User: The target is an archaeal AAA family ATPase: MNKMTGGITNRAPRLLLISGVSGVGKSTLATQVASALKFDRIAGSDTVREVLRTATTPSESPALFRSTFSSGVTGDSATDWLDACSAVEAGLEAVISRARREGIDLIVEGAHIIPSNRILADWKNQGGVAIGLTLTIDNASIHQERIEEREVNTHRGASRYLASFERIRAIQTALITRAKGVNWKVIDTHLQGEFVEKLRQQFDEEWYKLR
The starting binder is a nanobody: QVQLVESGGGLVQPGGSLRLSCAASGFTYNPGYNQAMGWFRQAPGQGLEAVAAISESGKYTYYADSVKGRFTISRDNSKNTLYLQMNSLRAEDTAVYYCAAIEVDPDDDDDYDEYWGQGTLVTVSS

The predicted pose of the binder on its target:
């Protein structure tokens, strides 16, 4: 209720959450949006996970140290992925809470972001605007090529990514299902062209609704 | 403890076919390990080249451009055996062919265990 910006030039603080598995272009989109729309900060969930790992041990927090896309306690890809997300959740919420208190524009991207509306609602209840989206690559051959491009200069690269690729695809399916269940936009990044400008328009529309 | 043993190499004329097999043993399969297998080759005086690779279930494959359409990788997980069907063989396919297996360490995204066979010689010559 204290977002009285109609006669003031200041805009409401913006939160953007970008979820997706490895190889779908989350960091690239985050960098493009931050530059074009002048976001103040980008936080990666992998970075938060690495910081959290310094405060505990694998025996105390197995899911925090387990590979995000590997089997875990249950062997089910989606369930074990959710355990990994839960291990990082408090760190992500702390980063978001700090940005909210500072009143800055924040992007959070990563594989540990579960599509849900709770964090977005918390941000909006403090007078901000928030958008969540999920990046995908639907065509498996294209997804494979994107990950292959990152394995440059090593003859072993082809076998390494294939060891995890089936689980990466399964987790992407779970992400898409969850995103649709909470009305997050699902975007196939090999088809994008004008998406940054569509995000600008969407944030502007959300801000005008606060008036 | 882990052993990979290649077989099926030999001398063949250009345009011929061979089928390589790789028998795997000694794996302690643990829940949480992702596994891929592949074929690599080394021609005389050259570096190691990835030829083909296959995911654990067999659903996803990789082929080097030089072998696409001529070679087919497959695996039979009930026998722990990897195969490479090589058709339309050329002189430049002459090499020692190695079977390899790679497992992702569930405790570290960047850590992989690699296992290698001893190699089997394929000679394509008139």
């Amino acid at each position: 209720m204290n977002k009285m910006t109609g006669g003031i030039t200041n805009r409401a603080p913006r939160l953007l959450l970008i979820s997706g598995v490895s190889g779908v272009g989350k960091s690239t989109l985050a960098t493009q949006v931050a530059s074009a729309l002048k976001f103040d900060r980008i936080a990666g969930s992998d970075t938060v996970r690495e910081v959290l790992r310094t405060a505990t041990t694998p025996s105390e927090s197995p899911a925090l140290f387990r590979s995000t896309f590997s089997s875990g306690v249950t062997g089910d890809s989606a369930t074990d992925w959710l355990d990994a997300c839960s291990a990082v959740e408090a760190g992500l919420e702390a980063v978001i809470s700090r940005a909210r208190r500072e009143g800055i524009d924040l992007i959070v991207e990563g594989a540990h972001i579960i599509p849900s509306n709770r964090i977005l609602a918390d941000w909006k209840n403090q007078g901000g605007v928030a958008i969540g989206l999920t990046l995908t690559i639907d065509n498996a051959s294209i997804h494979q090529e994107r990950i292959e491009e990152r394995e440059v200069n090593t003859h072993r690269g082809a076998s390494r990514y294939l060891a995890s690729f089936e689980r990466i695809r399964a987790i992407q399916t779970a992400l898409i299902t969850r995103a649709k269940g909470v009305n997050w936009k699902v975007i196939d990044t090999h088809l994008q062209g004008e998406f940054v400008e569509k995000l600008r328009q969407q944030f502007d529309e959300e801000w005008y609704k606060l008036r | 403890q882990v052993q990979l043993v290649e077989s099926g190499g030999g001398l063949v004329q250009p345009g011929g076919s061979l089928r390589l097999s790789c028998a795997a043993s000694g794996f302690t399969y643990n829940p949480g390990y992702n596994q891929a297998m592949g074929w690599f080759r080394q021609a005389p005086g050259q570096g190691l080249e990835a030829v083909a690779a296959i995911s654990e279930s067999g659903k996803y494959t990789y082929y080097a451009d030089s072998v696409k359409g001529r070679f087919t990788i497959s695996r039979d997980n009930s026998k722990n055996t990897l195969y490479l069907q090589m058709n339309s063989l050329r002189a430049e396919d002459t090499a020692v062919y190695y079977c390899a297996a790679i497992e992702v360490d569930p405790d570290d995204d960047d850590d992989y265990d690699e296992y290698w066979g001893q190699g089997t010689l394929v000679t394509v010559s008139s």
Where do they meet?

Advisor: Mainly along target residues H155 to R169, a largely helical, arginine-rich stretch, and at a target loop around S67. All three binder CDRs and some framework residues take part. Numbering is sequential along each chain, not by an antibody scheme. Every structure and outcome here is computed, not measured.

User: What do Y60->R and Y112->T do to the binder?

Advisor: The variant ranks far lower than the start, which remains the parent, the best design so far. Binder Y60 in CDR2 lies against target F165, E166 and R169, and binder Y112 in CDR3 against target R160. No reliable complex emerges, perhaps because two broad aromatic surfaces disappear together.

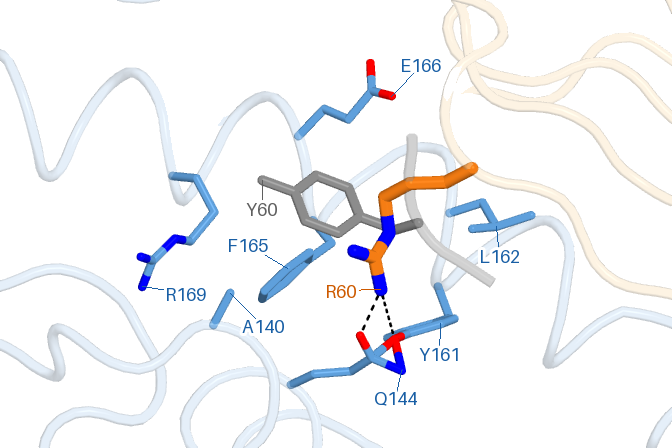
Y60->R near target F165, E166 and R169, with the old side chain gray, the new one orange and target residues blue. Each close-up shows one of several predicted models, with close polar atoms joined by dashes; some don't hold up in repeat predictions, and the text doesn't count them.

User: What about I54->F with D107->I?

Advisor: They are predicted to be very damaging. Binder I54 in CDR2 only grazes target L162, as binder D107 in CDR3 does target F65. Such slight contacts do not explain why the variant cannot be placed with confidence.

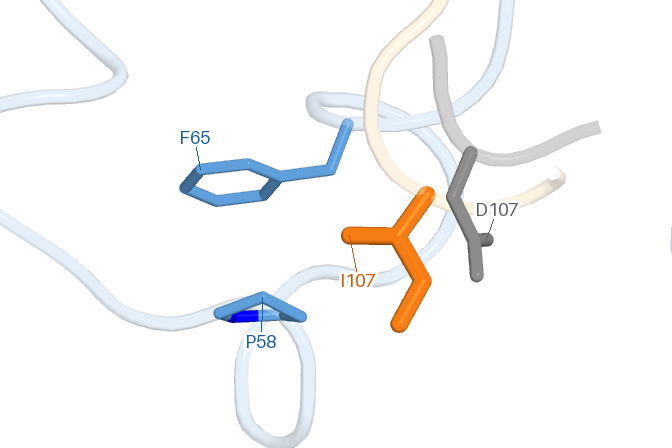
D107->I beside target P58 and F65.

User: And P31->L with I102->E?

Advisor: This pair badly underperforms in silico. Binder P31 in CDR1 brushes target S71, while binder I102 in CDR3 rests on target S159. The new pose is uncertain, but partly burying a charge at 102 could be costly, even with arginines nearby.

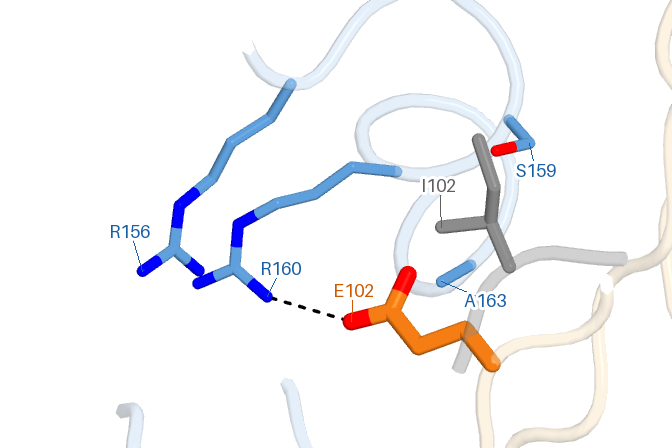
I102->E among target R156, S159, R160 and A163.

User: How do A53->Y and Y60->H fare in CDR2?

Advisor: They rank far lower. Binder A53 sits against target S159, where tyrosine may not fit, and histidine offers target F165, E166 and R169 a smaller ring. Without a dependable structure, either could be responsible.

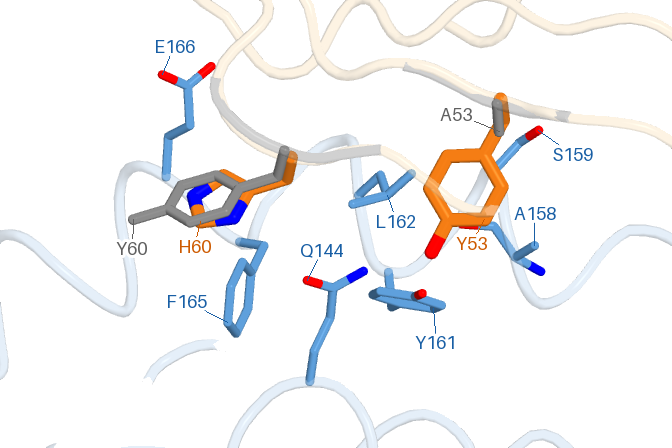
A53->Y and Y60->H overlaid on the parent's pose, near target S159, F165 and E166.

User: What happens with S55->L and Y62->M?

Advisor: They are predicted to diminish binding sharply. In CDR2, binder S55 hydrogen-bonds to target E166, and binder Y62 lies against target E148 and A158. Leucine cannot make that bond and methionine lacks the flat ring, which may be why no clear pose appears.

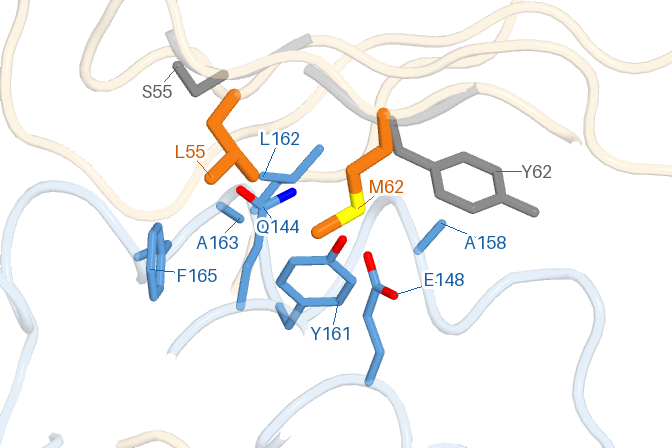
S55->L and Y62->M overlaid on the parent's pose, near target E148, A158 and L162.

User: And a round with D105->S and D109->Q in CDR3?

Advisor: It outperforms the parent in silico, and both substitutions carry forward. Binder position 105 skims target S67 before and after. Binder D109 gives up a salt bridge to target R49 and contact with S67, while glutamine only brushes target R160, Y161 and S164. The gains lie between them: binder P106 now rests on target R167 and hydrogen-bonds to it through its own backbone, and binder D107 meets target R66. Removing two charges from this very acidic loop may let it settle differently.

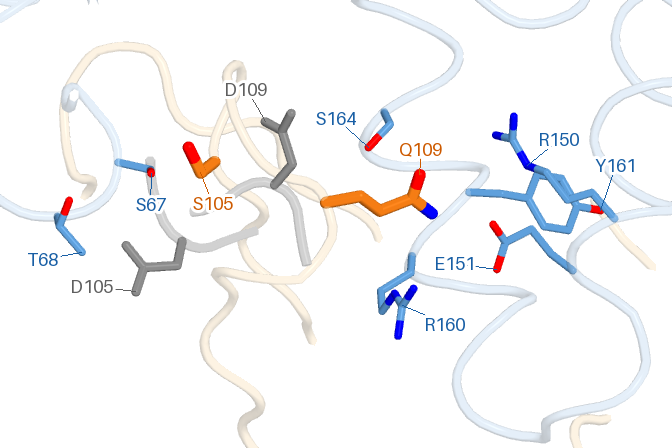
D105->S and D109->Q near target S67, R160, Y161 and S164.

User: What about N34->S with Y60->R?

Advisor: That ranks far below the new parent. Binder N34 in CDR1 nestles against target A163 and R167, and serine would fill less space. The complex is again uncertain. Arginine at 60 might be repelled by target R169, though it is never tested alone.

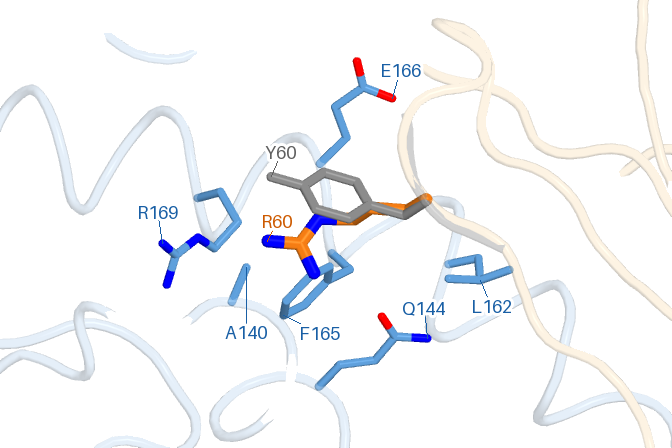
Y60->R overlaid on the parent's pose, beside target F165, E166 and R169.

User: And N34->D with S57->G?

Advisor: The pair underperforms in silico. Binder D34 keeps the asparagine's contacts, adds target S164 and forms a salt bridge with target R167. However, binder S57 in CDR2 loses its hydrogen bonds to target E166 on becoming glycine. Contacts elsewhere with target L162 and H155 also go, as does binder P106's backbone bond, and these losses seem to outweigh the bridge.

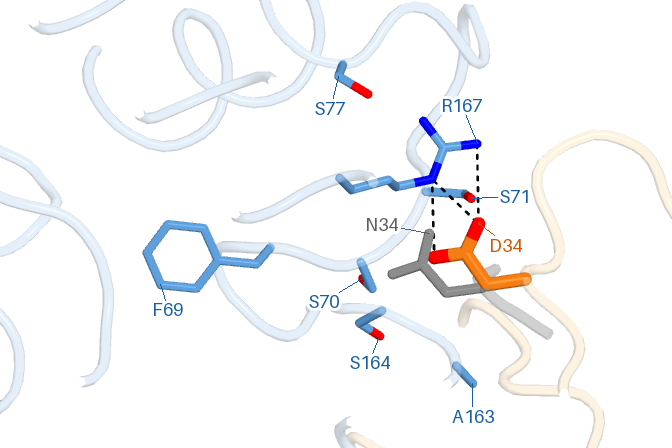
N34->D near target A163, S164 and R167.

User: What if N34->D comes with G32->N?

Advisor: This is predicted to be tolerated, ranking about level, so the parent stays. Binder D34 again pairs with target R167 and here hydrogen-bonds to S164. Binder position 32 in CDR1 trades glancing contacts with target V73, G75 and D80 for a firmer one with S71. Possibly offsetting this, binder A36 leaves target L162, binder Y60 leaves target R169, and binder S55 loses its bond to target E166.

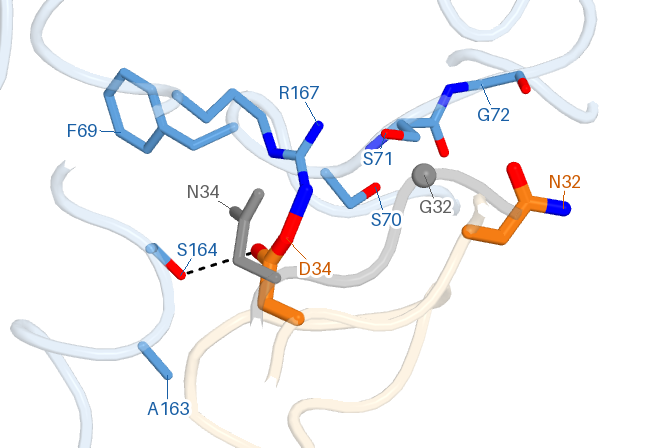
G32->N and N34->D near target S71, S164 and R167.

User: How about G32->T with P106->W?

Advisor: They are predicted to be severely damaging. Binder G32 hardly reaches the target, but binder P106 fits against target R167. Tryptophan may be too bulky there, or threonine may strain CDR1, and there is no trustworthy pose to tell which.

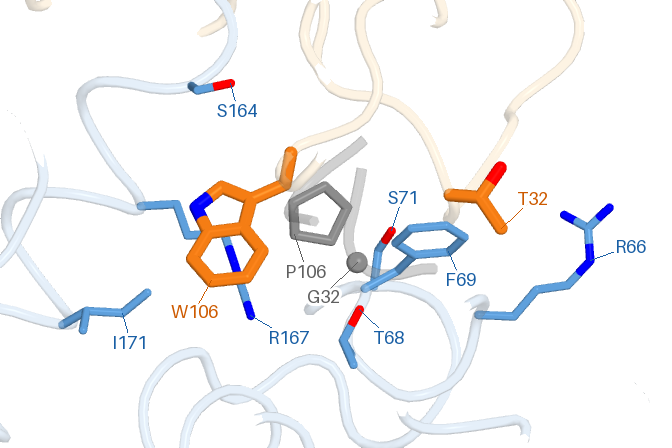
G32->T and P106->W near target R66, S71 and R167.

User: What do D110->E and E114->Q do in CDR3?

Advisor: They are predicted to diminish binding. Binder D110 and E114 form salt bridges with target R160 and R156, respectively. The longer E110 finds no lasting partner, and neutral Q114 only grazes target R156. Binder P106 and D107 also lose their hold on target R167 and R66. Both reach and charge may matter here.

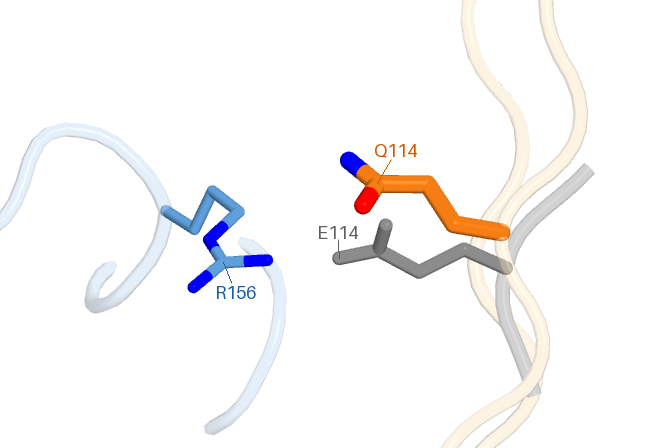
E114->Q beside target R156.

User: And N34->D with P106->V?

Advisor: This variant ranks higher and becomes the parent. Binder D34 again adds target S164 and the R167 salt bridge. Binder V106 loses proline's backbone bond but lies against both target R66 and R167. Binder Y33 now meets target S67, while binder D107 contacts target F65 and hydrogen-bonds to the S67 backbone. Since N34->D brings no net gain in its other pairings, valine or the combination probably makes the difference.

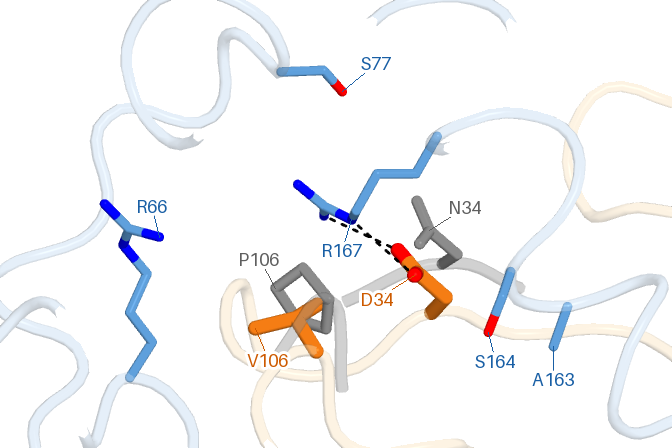
N34->D and P106->V near target R66, S164 and R167.

User: What about I102->V with D111->S?

Advisor: They are predicted to boost binding, and both join the parent. Binder V102 keeps isoleucine's contacts with target S159 and R160. Binder D111 in CDR3 skims target S67, whereas serine has no stable contact. Binder V106 gains a backbone hydrogen bond to target R66, so less bulk or less charge may help the loop seat itself.

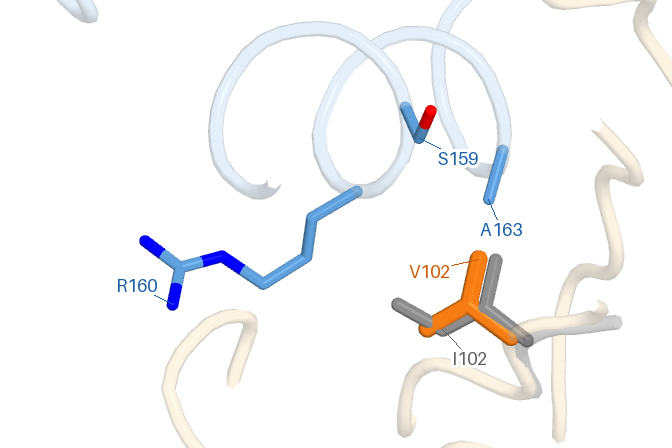
I102->V near target S159, R160 and A163.

User: How do S55->D and S57->D fare?

Advisor: They underperform heavily in silico. In this parent, binder S55 lightly touches target L162 and E166, and binder S57 hydrogen-bonds to that glutamate. No convincing pose results, plausibly because the new carboxylates repel it and each other.

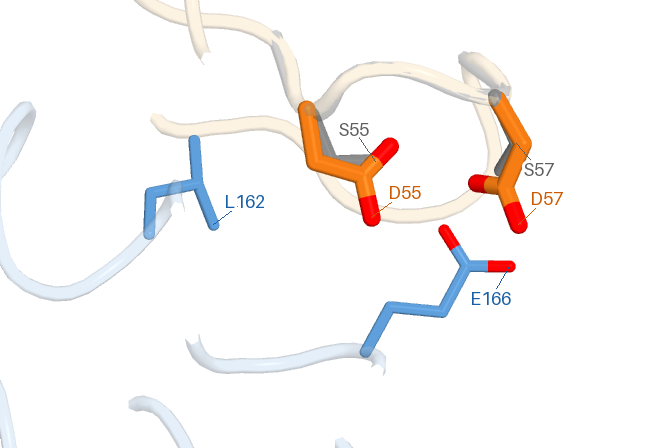
S55->D and S57->D overlaid on the parent's pose, beside target L162 and E166.

User: And S105->D with Q109->D?

Advisor: Restoring these aspartates ranks far lower, so the parent stands. Binder S105 hydrogen-bonds to target S67, but aspartate holds no steady contact. Binder D109, like glutamine, only brushes target R160, and it does not recover its bridge to R49. Binder A53 gains target A158, but binder P31, Y33 and V104 lose target V73, S67 and R160, respectively. This again suggests that excess acid unsettles CDR3.

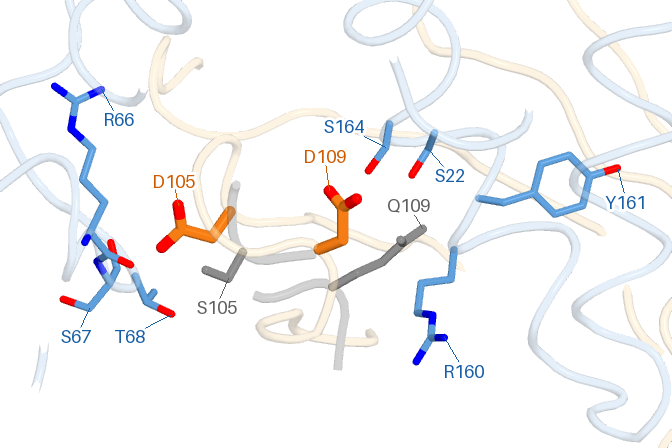
S105->D and Q109->D near target S67, R160 and S164.

User: Which design is best overall?

Advisor: The one carrying N34->D, I102->V, D105->S, P106->V, D109->Q and D111->S, which ranks far higher than the start and has a confidently predicted interface: QVQLVESGGGLVQPGGSLRLSCAASGFTYNPGYDQAMGWFRQAPGQGLEAVAAISESGKYTYYADSVKGRFTISRDNSKNTLYLQMNSLRAEDTAVYYCAAVEVSVDDQDSYDEYWGQGTLVTVSS

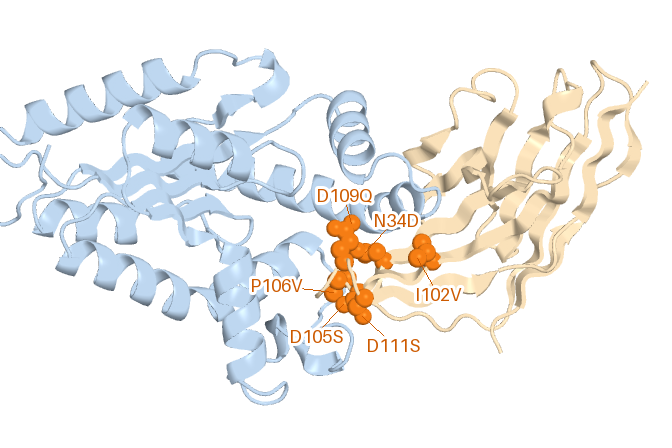
The whole final complex, target pale blue and binder pale orange, with side chains that differ from the start as orange spheres.

User: What does this target want from a binder?

Advisor: The predictions favor well-placed acids facing its arginines: binder D34 to target R167, D107 to target R49 and R66, D110 to target R160, and E114 to target R156. Nearby, they favor neutral polar residues at binder 105, 109 and 111, and compact hydrophobic ones at 102 and 106. In CDR2, they favor keeping aromatic Y60 and Y62 against the target helices, with S57 hydrogen-bonding to target E166.

They disfavor acids facing that glutamate, an overly acidic CDR3, charge at binder 102, and large rings at binder 53 or 106. Every round changes two residues, so each single-position preference remains an inference.